Engineer: The target is a DUF7344 domain-containing protein from Haladaptatus.

Target sequence: MVQSESIRLDAVFNILSDGERRRVMNHLTNASDGTATLEELATLGNDSAGSEVRLRHIHLPRLDAAKLIEYDARTETIRYHDSPLLENILDCCLESDPAL

Starting minibinder: SKVYDLLEEMVSKHSKDLSKIVDKIEKVDVKDVKKLLELINEVIEKLIEFHKEYLEVYSKAKTEEEKKKIIKEYDINRTRGILIINYIEKLASN

Predicted complex (target, then binder):
Amino acid sequence: MVQSESIRLDAVFNILSDGERRRVMNHLTNASDGTATLEELATLGNDSAGSEVRLRHIHLPRLDAAKLIEYDARTETIRYHDSPLLENILDCCLESDPAL
Amino acid sequence: SKVYDLLEEMVSKHSKDLSKIVDKIEKVDVKDVKKLLELINEVIEKLIEFHKEYLEVYSKAKTEEEKKKIIKEYDINRTRGILIINYIEKLASN
């Protein structure tokens, strides 16, 4: 039960290997209520329309399957599920490459 | 296509190699700095091998579409190795 709710170390490296997913998780982990809308996430990069398509069909499904987020399609709202492991590894990215 | 099959094989091999190293990291004594440095060296060796394989697959690409896909997959999978190195370095620095 506890083990099945914890994201594995290797899975976090997989999730964060993609720059768009790193940007999304950085936004969500810094949000005061751990939430964001799809529109907010899509505007983080330079290509809002392309970003929205990739978020809907690639990134959000993967993040949801990893139990890092919940996506409510009715409200287009994303809620982050706290993961200390993900936050630790993401901080390593920021320390080494602040532009990420 | 044959290029995309080679790309998938290259990425799958790299992913398996890195996953084996991650398994070792999960078992390491974080105070054993020598072992942590050995694990970093293992990742670096795999990154060098992966880069050589990438150059070979890239040389066989015939279209810009193929080249773009190979570059994107290389970047994502190379970044996984870099993240692992950064994590080991964080463990070593406490």

Analyst: All structures here, and every verdict on whether binding rises, falls or holds, are computed rather than measured.

Engineer: What does T79→Q do? Binder T79, in helix 3, rests against target S17.

Analyst: It is predicted to impair binding. Glutamine only grazes target S17 and R22, so the compact threonine probably fits better. The starting design remains the incumbent.

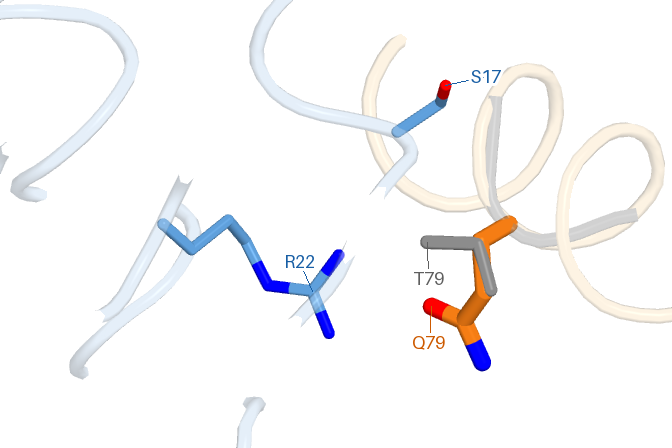
Binder T79→Q near target S17 and R22, with the old side chain gray, the new one orange and target residues blue. Each close-up shows one of several predicted models, with close polar atoms joined by dashes; the text counts only contacts that most of the models share.

Engineer: How about R80→W, L83→E and N86→Q together? R80 forms a salt bridge with target D10 and contacts F13, L83 meets target F13, L16 and C93, and N86 brushes target C92 and S96.

Analyst: They are predicted to be severely damaging, and no reliable complex emerges. Losing a salt bridge and putting charge on a hydrophobic patch could each contribute.

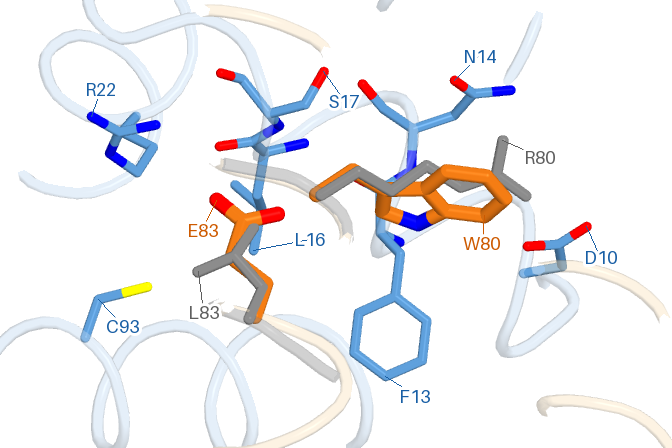
L83→E and R80→W overlaid on the incumbent's pose, near target D10, F13, L16 and C93.

Engineer: And K90→R? The lysine lies against target C92 and pairs with E95.

Analyst: That is predicted to be tolerated, without displacing the incumbent. Arginine keeps both contacts and adds hydrogen bonds to target N88 and a salt bridge to D91. Water may compete for these, limiting their value.

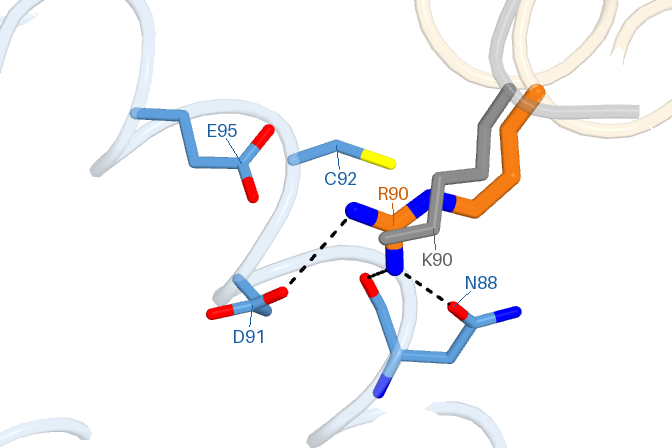
K90→R with target N88, D91, C92 and E95.

Engineer: What about I76→N, where isoleucine touches target S17?

Analyst: Predicted binding is about the same, so I76 stays. Asparagine hydrogen-bonds to target D18, which also gains a salt bridge from binder K72. These polar contacts seem to replace the lost packing evenly.

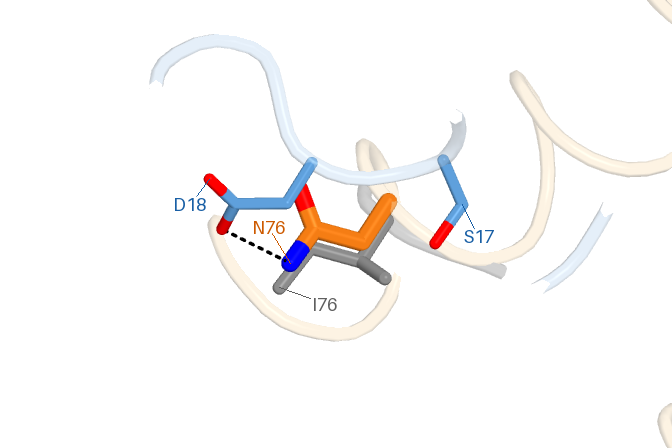
I76→N beside target S17 and D18.

Engineer: In helix 1, V22 nestles against target L9, D10 and F13. What happens with V22→N?

Analyst: The change is predicted to diminish binding. Asparagine hydrogen-bonds to D10 but leaves L9, and binder S19 loses its bond to D10. Binder I25 and E26 gain contacts, apparently too little to replace a nonpolar side chain here.

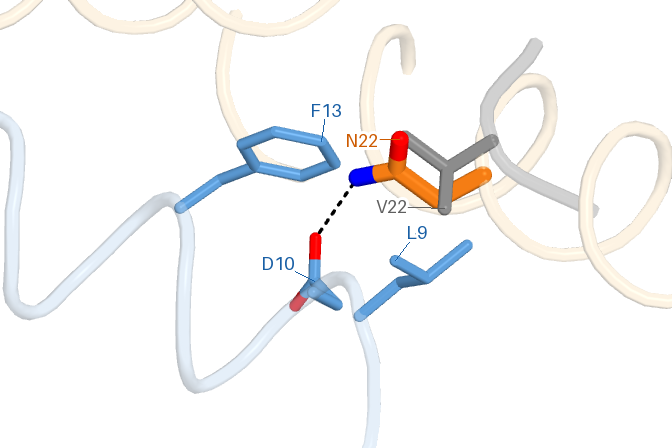
V22→N among target L9, D10 and F13.

Engineer: What if S19, which hydrogen-bonds to target D10, becomes lysine, S19→K?

Analyst: It is predicted to impair binding. Despite its positive charge, lysine lies against D10 without forming a salt bridge, and the hydrogen bond disappears. Serine's shorter reach probably suits the spacing better.

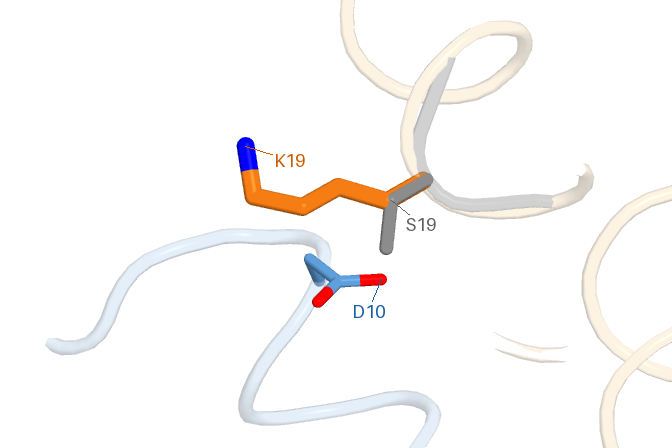
S19→K next to target D10.

Engineer: How does V22→E fare, replacing the valine against target L9, D10 and F13?

Analyst: A large drop in binding is predicted. Glutamate puts a negative charge close to D10, which loses both its hydrogen bond from binder S19 and its salt bridge with binder R80. Repulsion likely compounds the loss of hydrophobic packing.

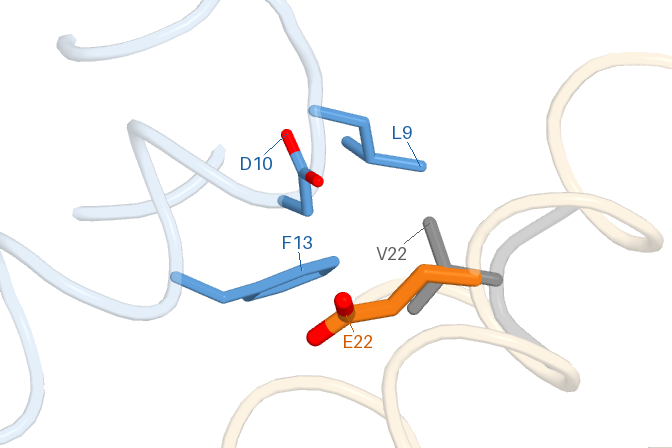
V22→E with target L9, D10 and F13.

Engineer: Consider D23→N, E26→D and R80→M. D23 skims target R8, E26 leans on target L9, and R80 engages target D10 and F13.

Analyst: The trio is predicted to be very damaging, leaving the binder's placement uncertain. Methionine cannot form the D10 salt bridge and aspartate may fall short of L9, but their effects cannot be separated.

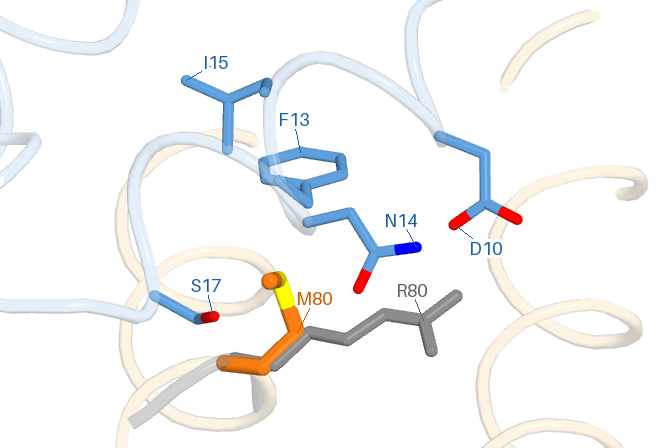
R80→M superimposed on the incumbent's pose, near target D10, F13 and N14.

Engineer: What of L83→A, N86→R and Y87→R? L83 covers target F13, L16 and C93, N86 lightly touches target C92 and S96, and Y87 sits on target L9, F13 and I89.

Analyst: Together they are predicted to diminish binding sharply, with no dependable docking. Shrinking one hydrophobic side chain and charging another plausibly dismantles the packing around F13.

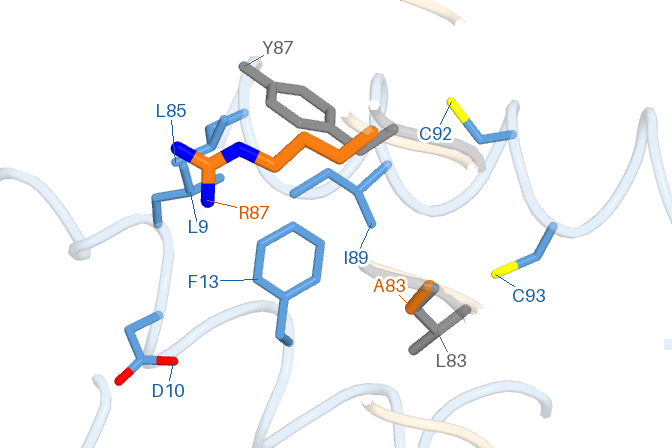
Y87→R and L83→A laid onto the incumbent's pose, near target L9, F13, I89 and C93.

Engineer: Take S19→R, D23→W and E26→H. The old residues bond to target D10, graze target R8 and contact target L9, respectively.

Analyst: This candidate is predicted to impair binding greatly, and its pose is unresolved. Bulkier side chains may crowd helix 1, and two negative charges vanish near R8, though no single change can be blamed.

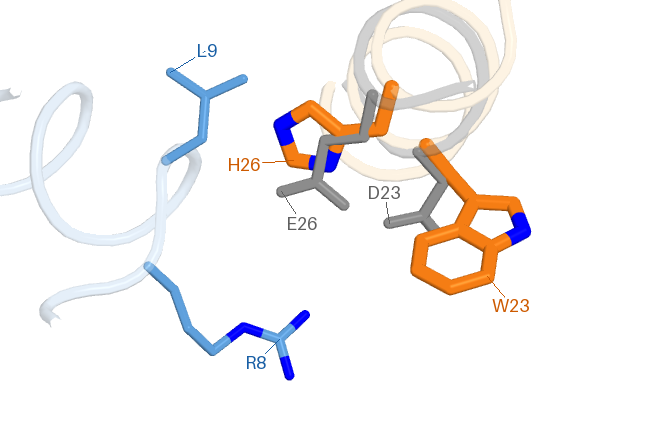
E26→H and D23→W overlaid on the incumbent's pose, beside target R8 and L9.

Engineer: And Y87→N alone, exchanging the ring that contacts target L9, F13 and I89?

Analyst: Even alone, it is predicted to be severely damaging. No convincing complex remains. A small polar amide presumably cannot cover those three hydrophobic residues, which suggests that tyrosine is an anchor.

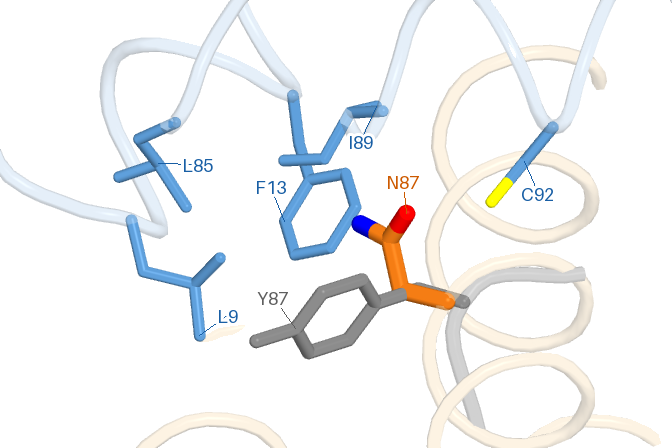
Y87→N placed on the incumbent's pose, near target L9, F13 and I89.

Engineer: What about R80→Y, L83→K and I84→R? All three positions touch target F13, while R80 also pairs with target D10 and L83 reaches target L16 and C93.

Analyst: Predicted binding falls steeply, without a trustworthy pose. The likely trouble is a combination of two charges beside F13 and a lost charge partner for D10.

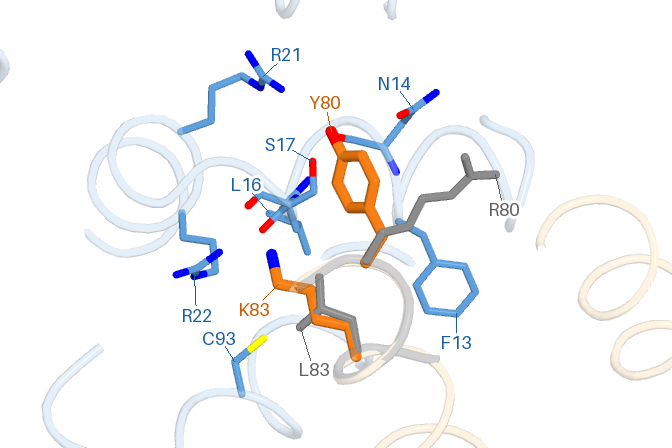
L83→K and R80→Y superimposed on the incumbent's pose, near target F13, N14, L16 and C93.

Engineer: How do L6→E, N41→K and I88→L do? None of these binder residues has a steady target contact.

Analyst: They are predicted to boost binding, and this candidate becomes the incumbent. The new residues also stay off the target, but binder R80 now packs against and hydrogen-bonds to target N14, and binder T79 meets target L100. The effect may be indirect, through how the helices settle. The contacts do not reveal which change matters.

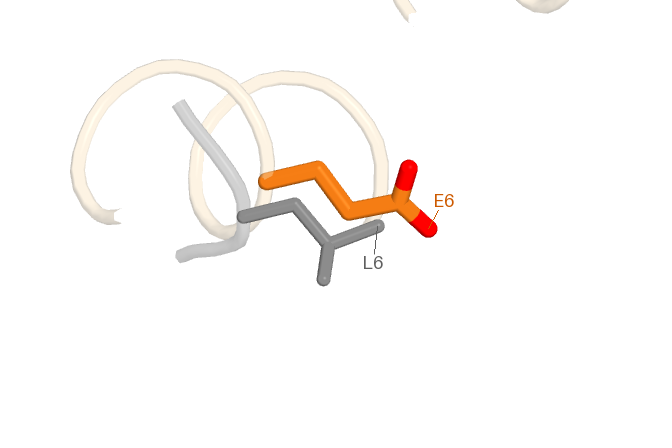
Binder L6→E, with no target residue close enough to draw.

Engineer: On that incumbent, what about S19→A, R80→K and K90→L? S19 bonds to target D10, R80 engages target D10, F13 and N14, and K90 now bonds to target N88 while touching C92.

Analyst: The set is predicted to be tolerated, with no clear gain, so it is not carried forward. K80 keeps arginine's contacts, A19 hardly reaches D10, and L90 has no steady partner. Gains and losses could be cancelling.

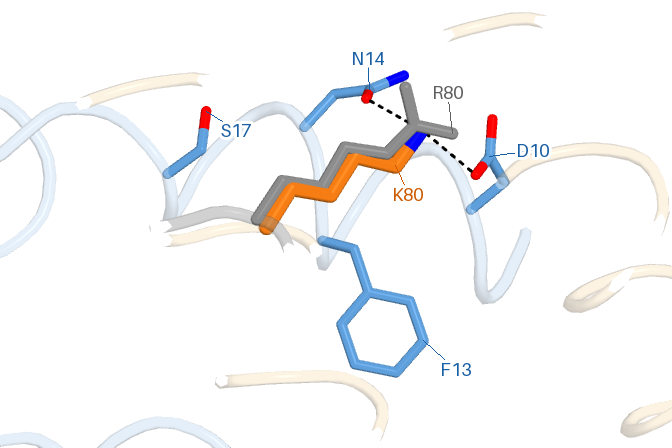
R80→K with target D10, F13, N14 and S17.

Engineer: And V22→T, I25→K and Y87→R? V22 contacts target L9, D10 and F13, I25 just brushes target L9, and Y87 covers target L9, F13 and I89.

Analyst: They are predicted to be highly damaging, and the binder finds no reliable position. All three add polarity around L9. Losing tyrosine might suffice, given Y87→N, but this candidate cannot establish that.

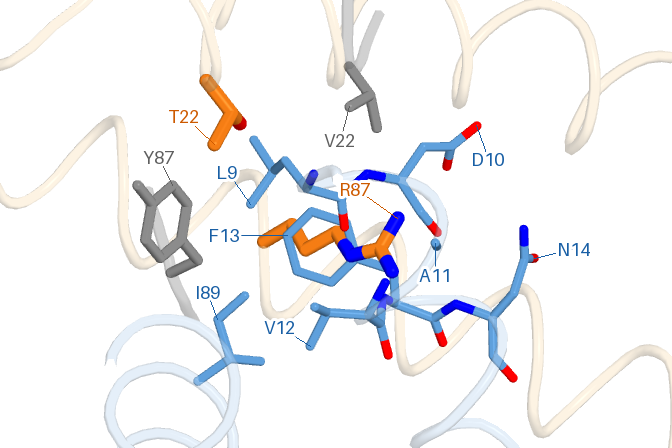
Y87→R and V22→T laid onto the incumbent's pose, near target L9, D10, F13 and I89.

Engineer: What does K90→E do, given lysine's contacts with target N88 and C92?

Analyst: It is predicted to diminish binding. Glutamate keeps C92 but loses the N88 hydrogen bond, while binder T79 and R80 lose packing on target L100 and N14, respectively. A negative charge probably sits poorly near target D91 and E95.

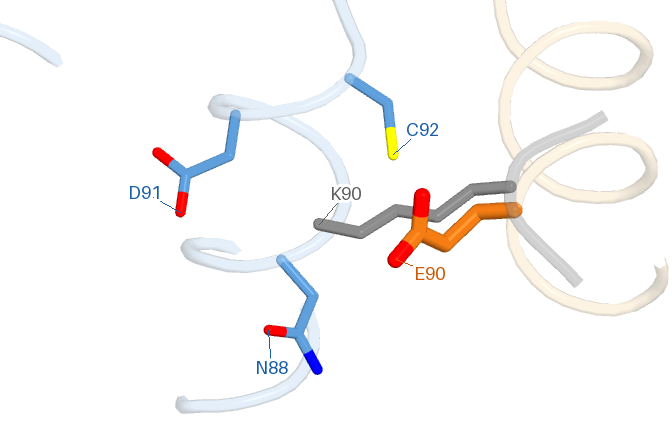
K90→E near target N88, D91 and C92.

Engineer: What about R80→K by itself? Arginine pairs with target D10, bonds to N14 and packs against F13 and N14.

Analyst: This is predicted to improve binding, making it the new incumbent. Lysine retains all those contacts, while binder T79 loses target L100, so the contacts do not explain the gain. The result suggests that S19→A, K90→L or both offset its benefit earlier.

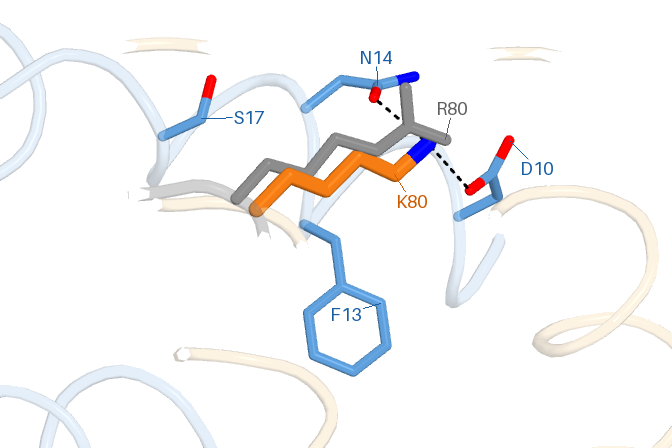
R80→K beside target D10, F13, N14 and S17.

Engineer: Which design comes out best overall?

Analyst: The one carrying L6→E, N41→K, I88→L and R80→K. It is predicted to bind far better than the start, with a confidently modelled interface.

Final sequence: SKVYDELEEMVSKHSKDLSKIVDKIEKVDVKDVKKLLELIKEVIEKLIEFHKEYLEVYSKAKTEEEKKKIIKEYDINRTKGILIINYLEKLASN

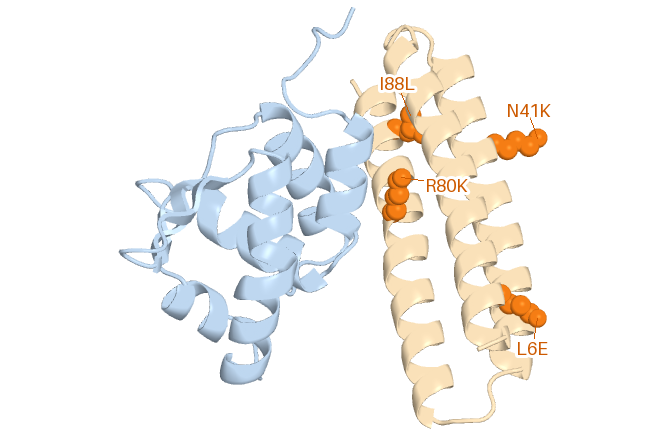
The final complex, with the target pale blue, the binder pale orange and side chains that differ from the start as orange spheres.

Engineer: What does this target want from a binder?

Analyst: The predictions favor hydrophobic cover for target L9, F13, L16, I89 and C93, supplied by binder V22, L83, I84 and Y87. Evidence is clearest for valine at 22 and the large aromatic at 87, since 83 and 84 change only in combinations.

Beside that patch, they favor a positive residue at binder 80, preferably lysine, to engage target D10 and N14, with serine at 19 also bonding to D10. At the binder's margins, threonine suits 79, isoleucine or asparagine suits 76, and lysine or arginine suits 90. Positions away from the interface can matter too.

They argue against polar replacements at binder 22 and 87, longer side chains like lysine at 19 or glutamine at 79, and negative charge near target D10 or D91.